The target was a BrnT family toxin from Sphaerochaeta.

Target sequence: MYTWDPEKSKKNKKKHGFSFEDIADVFDDPNLLDWADWEHSTLEETRYQCIGRHGIYLVIMIAYTDRNGVIRIISAREASPREKKAYYEYEEKRR

Starting antibody Fv, with heavy (HC) and light (LC) chains each numbered sequentially: VH: EVQLVESGAEVVKPGASVKMSCKASGYTLTFQPMHWIKQTPGQGLEWIGAIDMVFDDISYTQKFKVKATLTSDKSSSTAYMQLSSLTSEDSAVYFCAREDFEDPDLLVYWGQGTSVTVSS VL: DIVMTQSPASLTVSLGQRATISCRASKSLIYKGNNYLHWYQQRPGQPPKLLIYLASNLESGVPARFNGSGSGTDFTLNIHPVEEEDAATYYCQHMDDDSGTFGSGTKLEIK

Co-folded model of the target and the binder:
Amino acid sequence: MYTWDPEKSKKNKKKHGFSFEDIADVFDDPNLLDWADWEHSTLEETRYQCIGRHGIYLVIMIAYTDRNGVIRIISAREASPREKKAYYEYEEKRR
Amino acid sequence: EVQLVESGAEVVKPGASVKMSCKASGYTLTFQPMHWIKQTPGQGLEWIGAIDMVFDDISYTQKFKVKATLTSDKSSSTAYMQLSSLTSEDSAVYFCAREDFEDPDLLVYWGQGTSVTVSS
Amino acid sequence: DIVMTQSPASLTVSLGQRATISCRASKSLIYKGNNYLHWYQQRPGQPPKLLIYLASNLESGVPARFNGSGSGTDFTLNIHPVEEEDAATYYCQHMDDDSGTFGSGTKLEIK
């Protein structure tokens, strides 16, 4: 289950070229790599970042929260060249 | 507000090592890469390298591969740089800088700088 | 290895006039349709501050009198109208997946 602020999704599309609807399938990537953001987390709400594929050619970074299995997308962007390289190396190791 | 606080000034002898720290405080994403930059009056800004805590990936400019060692402590949002075999050419101000999630490879947050003076 | 050359090394500009700073890269900085060239301002006694990213985009909070342009190997930072607070050293910078390179710097003085 995914949620987001509709206005943030519009801003994300203007800034990064896609809305949160466009890239929510990244969470279905079997090679998704995620991590908790301890500095921005509370007891009630943990903040995360992840990196994963959208289709064959795009690698996407997502900032989100998870509250009782409901994922709230905060921001999403294409991964930088450095981040893509790291993801591809991770993905290769899993083959 | 994100704030990077660097450790204090160091006066050290030639041949010694120094380890400086850069601690993120306030509202920051712990896993954005931390970069280190050297500044001298004659050479301006020189990028030393970066540490990516998610993938344990460390990059150095070739000039600094032997001179500098980057490490981090994820639990305290602290990055470290150790400089070894110090000479007078290592006397400089050393900045840490961190990316923001929204803008990768952009140095958005900067520490105040750590002054290192190597004196005989 | 990329070499980043700025010109001039220093300049003095009257209040309200235009300052023009050039940055030249030894190879094209275009990657997937974007120019990976950034501009930083460093006022005396302060750390550098990001002004412009990807050649022409103003960072949040940066006044509109700053303008970046150029593509490939040749880039320009324009400041118009120049204000007293703009007295600083300006650096162009290229960052890729394994390295960063700063330009030689341009010191702007206001008369």

All structures and outcomes here came from computed predictions, and no affinity was measured.

The first mutant, HC Glu99 to Asn with LC Asp97 to Asn, was predicted to diminish binding. HC Glu99, in CDR-H3, had formed a salt bridge with target Arg82, whereas Asn made no stable contact, and the bridge from HC Asp105 to that arginine also disappeared. LC Asn97, in CDR-L3, still lay against target Pro81 and Arg82. Removing both acids near the arginine may have been costly, and the starting antibody remained the working design.

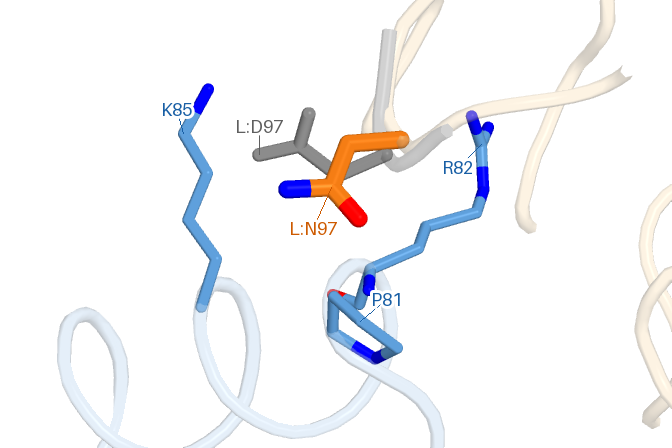
LC Asp97 to Asn near target Pro81, Arg82 and Lys85, with the old side chain gray, the new one orange and the target blue. Each close-up shows one of several predicted models, with close polar atoms joined by dashes; the discussion ignores those that don't recur across predictions.

With HC Tyr27 to Val and HC Phe55 to Tyr, the modelled interface deteriorated. In CDR-H1, valine still touched target His40 but lost the backbone hydrogen bond to it and the contact with target Arg47. In CDR-H2, tyrosine kept target Ala86 but exchanged Leu33 and Ile51 for Trp35. Its hydroxyl may have suited that nonpolar patch poorly, although either mutation could have been responsible.

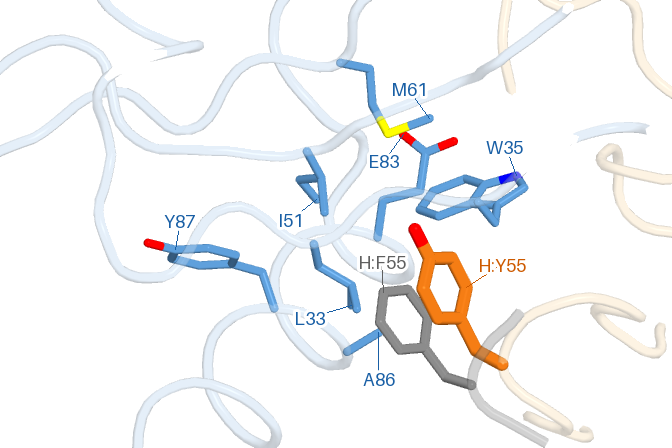
HC Phe55 to Tyr among target Leu33, Trp35, Ile51 and Ala86.

HC Leu29 to Lys together with HC Phe55 to Met was inferior by the score. Leucine had rested on target Asp37, and lysine found no lasting partner despite its complementary charge. Methionine retained only target Ala86, while HC Phe31 lost target Ala36 and Asp37. Thinner packing across both loops was a plausible cause.

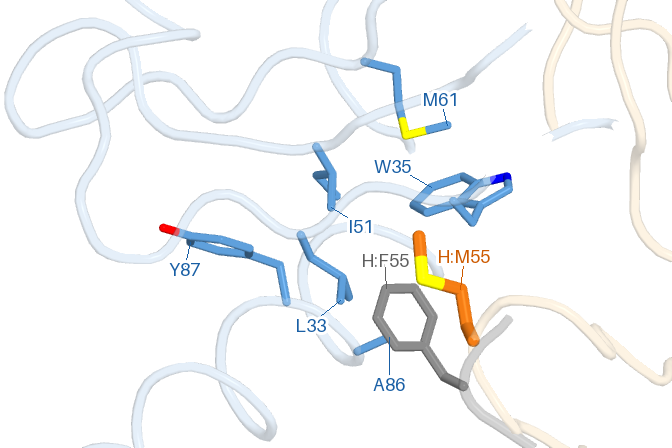
HC Phe55 to Met near target Leu33, Ile51 and Ala86.

Changing HC Glu102 to Phe and HC Pro104 to Leu was predicted to be very harmful. The glutamate had paired with target Lys15 and hydrogen-bonded to His16 and Ser75, and the proline had lain against target Arg77 and Ser80. The mutant could not be placed reliably on the target. Phenylalanine cannot replace those polar bonds, and leucine may have loosened CDR-H3.

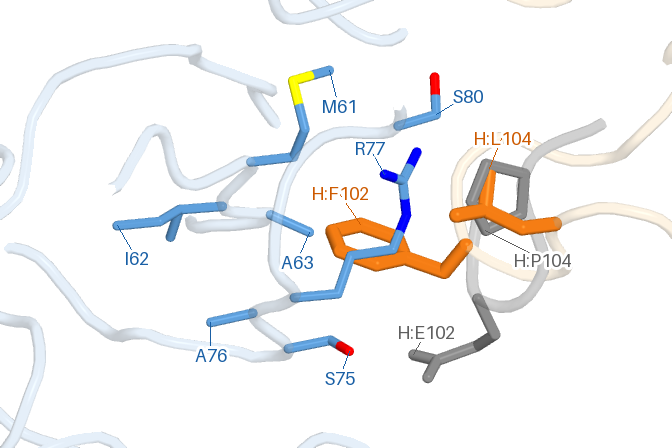
HC Glu102 to Phe and HC Pro104 to Leu, with target Ser75, Arg77 and Ser80.

HC Phe101 to Arg, combined with LC Tyr31 to Leu, was predicted to diminish binding sharply. The CDR-H3 phenylalanine had nestled among target Gln49, Met61, Ile62, Ala63, Ser75 and Arg77, with a backbone hydrogen bond to Arg77. LC Tyr31, in CDR-L1, had only grazed target Pro81. No dependable complex emerged, possibly because a positive charge suited a partly hydrophobic site beside an arginine poorly.

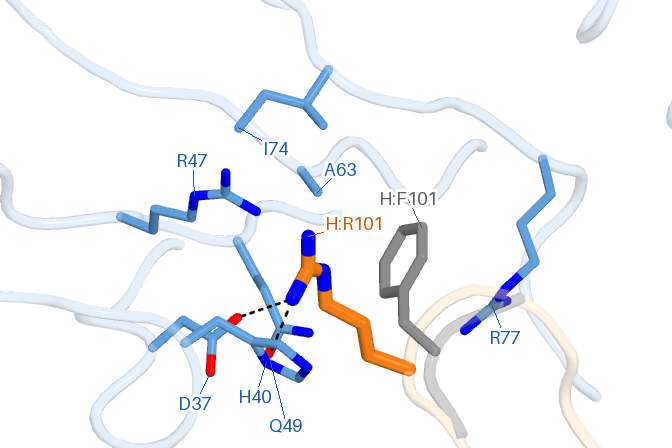
HC Phe101 to Arg near target Gln49, Ala63 and Arg77.

The mutant carrying HC Phe55 to Leu and HC Glu102 to Asp was predicted to boost binding and became the working design. Leucine left target Leu33 and Ile51 to sit against Trp35, Glu83 and Ala86. The shorter Asp102 kept the hydrogen bonds to target His16 and Ser75 but lost the salt bridge to Lys15. Around target Arg82, HC Asp57 gained a salt bridge, HC Glu99 lost one, and LC Asp97 gained a hydrogen bond to the backbone. This rearrangement may have mattered as much as either new side chain.

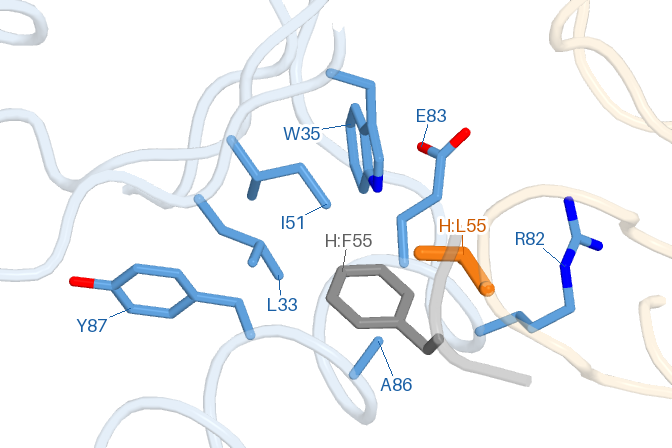
HC Phe55 to Leu beside target Trp35, Glu83 and Ala86.

HC Glu99 to Ser with HC Asp105 to Trp was superior by the score, and both were carried forward. By then, these acids only brushed target Arg82, so there was probably little to lose. Serine made no persistent contact, while tryptophan settled against target Pro81, a natural partner for an aromatic ring. HC Phe101 added target Ala76, LC Lys32 formed a salt bridge with target Glu78, and LC Asp97 hydrogen-bonded to target Ser80. These gains seemed to outweigh the packing lost by HC Tyr27 on target Arg47 and LC Asp97 on Pro81.

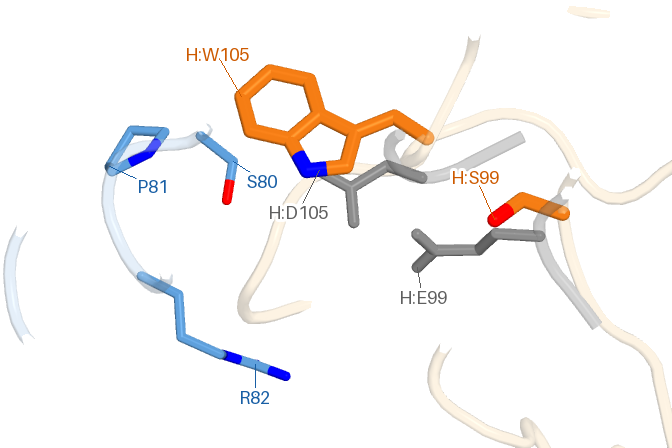
HC Asp105 to Trp and HC Glu99 to Ser near target Ser80, Pro81 and Arg82.

HC Met53 to Pro and LC Gly100 to Ser were together predicted to be harmless but no real help. Neither position engaged the target before or after. HC Tyr27 regained target Arg47 and HC Phe31 reached target Tyr48, but the working design stayed as it was.

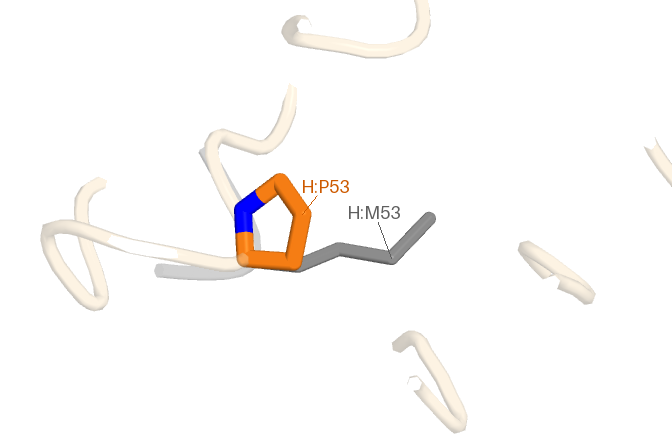
HC Met53 to Pro, with no target residue close enough to be drawn.

The modelled interface deteriorated when HC Leu55 to Ile was paired with LC Asp97 to Asn. Isoleucine kept leucine's partners and added target Arg82. Asparagine touched target Pro81 and had a backbone hydrogen bond with Arg82, but gave up the bond to Ser80 and the packing on Arg82. HC Trp105 also came off Pro81. The losses pointed toward the LC mutation, without isolating it.

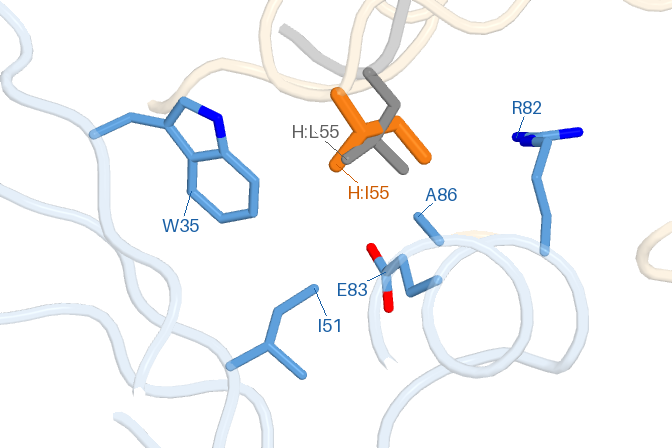
HC Leu55 to Ile among target Trp35, Arg82, Glu83 and Ala86.

HC Tyr27 to Arg plus LC Lys32 to Arg was about level by the score and was not adopted. HC Arg27 replaced glancing contacts with a positive charge near target Arg47. LC Arg32 kept the salt bridge to target Glu78, added packing there and hydrogen-bonded to the backbone of target Ala79, while remaining near the like-charged Lys84. Gains and repulsion may have cancelled.

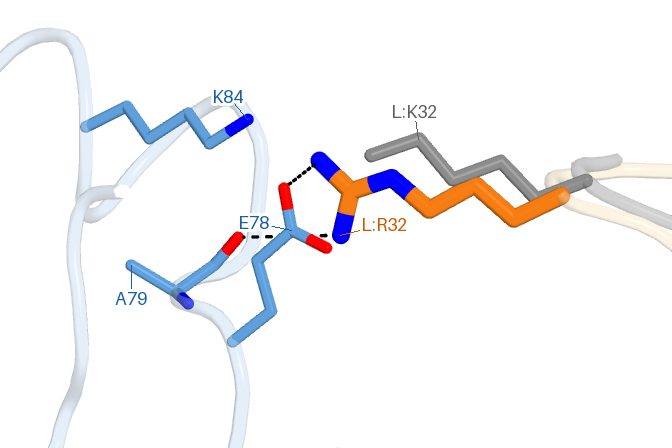
LC Lys32 to Arg with target Glu78, Ala79 and Lys84.

Mutating HC Asp103 to Tyr and LC Asp98 to Ser was predicted to be strongly harmful. HC Asp103 had formed a salt bridge with target Lys15, whereas tyrosine simply lay against Lys15 and His16. LC position 98 had no stable contact in either form. HC Trp105 lost target Pro81, but HC Asp102 took over the bridge to Lys15 and HC Thr28 gained a backbone bond to target His40, so the contacts did not fully explain so large a drop.

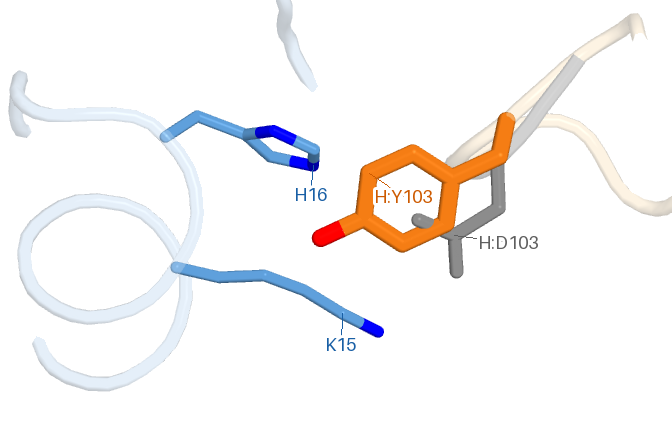
HC Asp103 to Tyr beside target Lys15 and His16.

With HC Leu29 to Thr, HC Val108 to Ile and LC Gly100 to Ser, the modelled interface improved, and all three entered the working design. None of these positions held a lasting target contact before or after, so the contacts offered no explanation. An indirect effect on loop shape was possible.

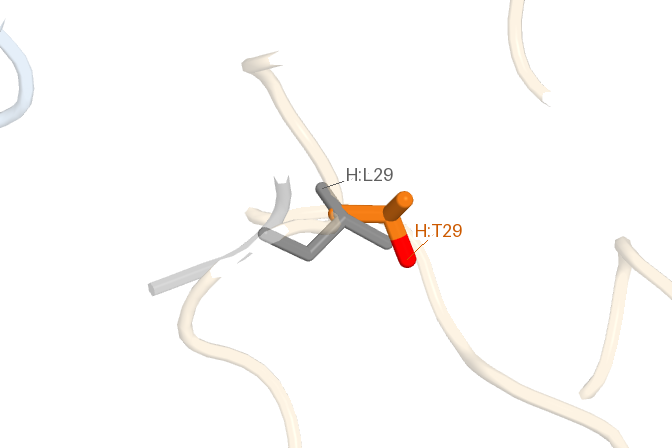
HC Leu29 to Thr, with no target residue near enough to be shown.

HC Phe101 to His with LC Asp97 to Asn was far inferior by the score. The mutant had no trustworthy placement, leaving its contacts unknown. Histidine is smaller and more polar than phenylalanine and may have fitted poorly against target Met61, Ile62 and Ala63. The LC mutation also put the bonds to target Ser80 and Arg82 at risk.

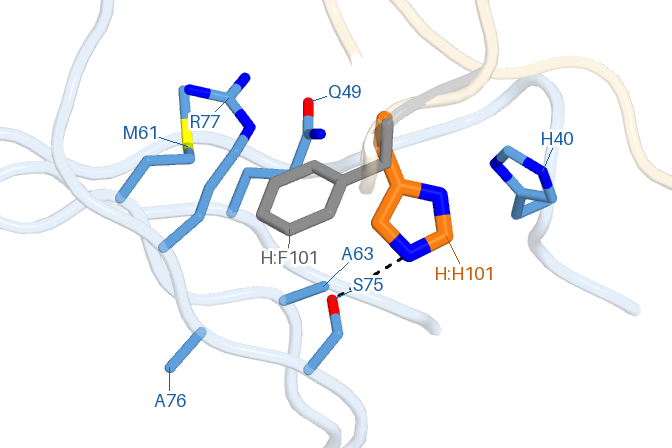
HC Phe101 to His near target Gln49, Met61, Ala63 and Arg77.

Combining HC Pro104 to Gly with LC Asp97 to Asn was predicted to diminish binding greatly. Proline had rested on target Arg77, and the aspartate had held target Ser80 and Arg82. Again the binding position was uncertain. As with the earlier leucine, losing proline's backbone constraint may have unsettled CDR-H3, though neither replacement was tested alone.

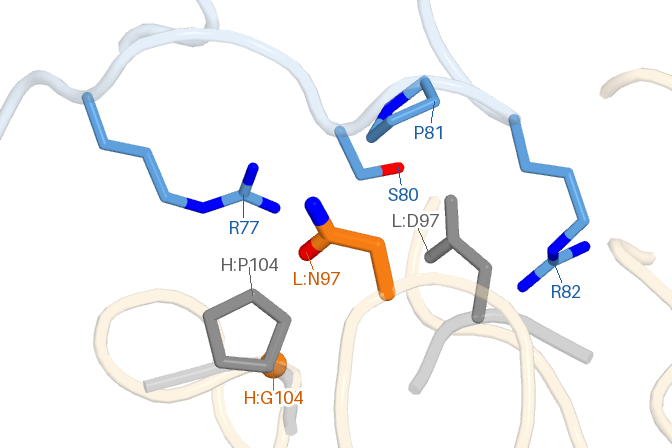
LC Asp97 to Asn and HC Pro104 to Gly, with target Arg77, Ser80, Pro81 and Arg82.

For HC Phe31 to Val and HC Phe101 to Trp, the modelled interface deteriorated markedly. HC Phe31 had covered target Trp35, Ala36, Asp37 and Gln49, but valine only skimmed Gln49. Tryptophan largely kept the contacts of Phe101 and hydrogen-bonded to Gln49. Elsewhere, HC Gly26 lost target His40, HC Leu55 lost target Trp35, and HC Asp102 lost target His16. Either the missing ring at 31 or the bulkier one at 101 could have disturbed the fit.

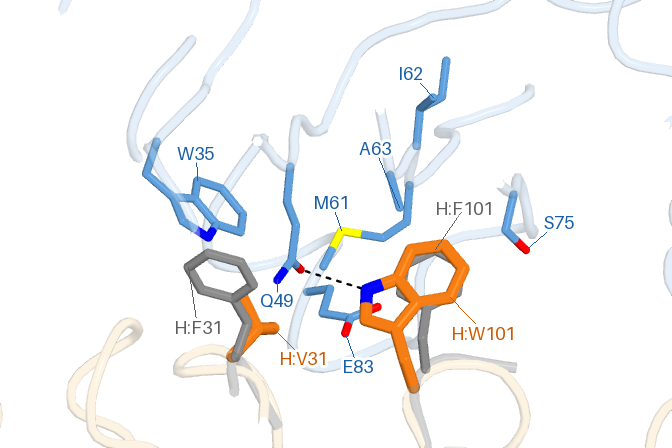
HC Phe101 to Trp and HC Phe31 to Val near target Trp35, Gln49, Met61 and Ala63.

HC Leu55 to Tyr alongside HC Phe101 to Leu was predicted to be severely harmful. No convincing arrangement was found to replace their contacts around target Trp35 and Met61. Leucine is hydrophobic but lacks a flat ring, so shape may have mattered at 101. Tyr55 had also appeared in an earlier unfavorable mutant and could have contributed.

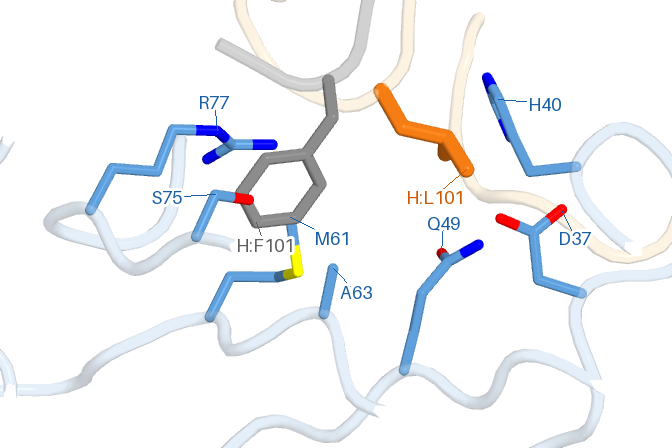
HC Phe101 to Leu near target Gln49, Met61, Ala63 and Arg77.

The mutant with HC Phe31 to Ala, HC Phe101 to Tyr and LC Tyr31 to Arg was much inferior by the score. Alanine kept just a faint contact with target Gln49. Tyr101 retained only target Ala63 and the backbone bond to Arg77, and LC Arg31 lost the slight touch on target Pro81. The antibody shifted on the target, dropping its bonds to His40 and Ser80 and the HC Trp105 contact with Pro81, although HC Asp102 gained a bridge to Lys15. Losing the packing of both phenylalanines probably contributed.

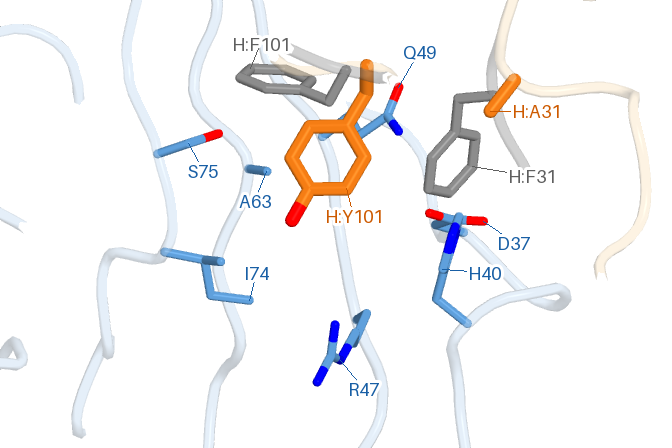
HC Phe101 to Tyr and HC Phe31 to Ala near target Asp37, Gln49, Ala63 and Ser75.

The best design overall was the last working design, far superior to the start by the score and with a confidently predicted interface. It carried HC Leu29 to Thr, Phe55 to Leu, Glu99 to Ser, Glu102 to Asp, Asp105 to Trp and Val108 to Ile, plus LC Gly100 to Ser.

Final sequence: VH: EVQLVESGAEVVKPGASVKMSCKASGYTTTFQPMHWIKQTPGQGLEWIGAIDMVLDDISYTQKFKVKATLTSDKSSSTAYMQLSSLTSEDSAVYFCARSDFDDPWLLIYWGQGTSVTVSS VL: DIVMTQSPASLTVSLGQRATISCRASKSLIYKGNNYLHWYQQRPGQPPKLLIYLASNLESGVPARFNGSGSGTDFTLNIHPVEEEDAATYYCQHMDDDSSTFGSGTKLEIK

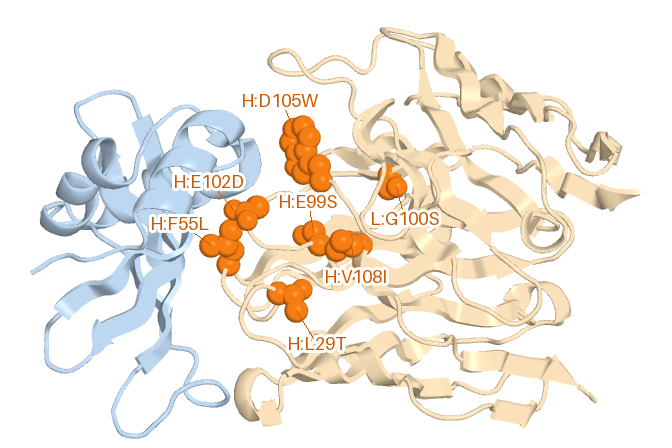
The whole final complex, with the target pale blue, the antibody pale orange and side chains that differ from the start as orange spheres.

The predictions favored phenylalanine at HC 101, set against the target strands around Met61, Ala63 and Arg77, with proline at HC 104. Further packing came from HC Phe31 and Leu55 on target Trp35 and from HC Trp105 on target Pro81. Polar parts of the target were best matched by aspartates: HC 102 at His16 and Ser75, HC 103 at Lys15, HC 52 and 57 at Arg82, and LC 97 at Ser80 and Arg82. A basic residue at LC 32 suited target Glu78.

The predictions argued against replacing HC Phe101 or Pro104, shrinking HC Phe31, putting aromatics at HC 102 or 103, and neutralizing LC Asp97. Because every mutant combined mutations, these preferences were inferred from patterns and were never established for a single position alone.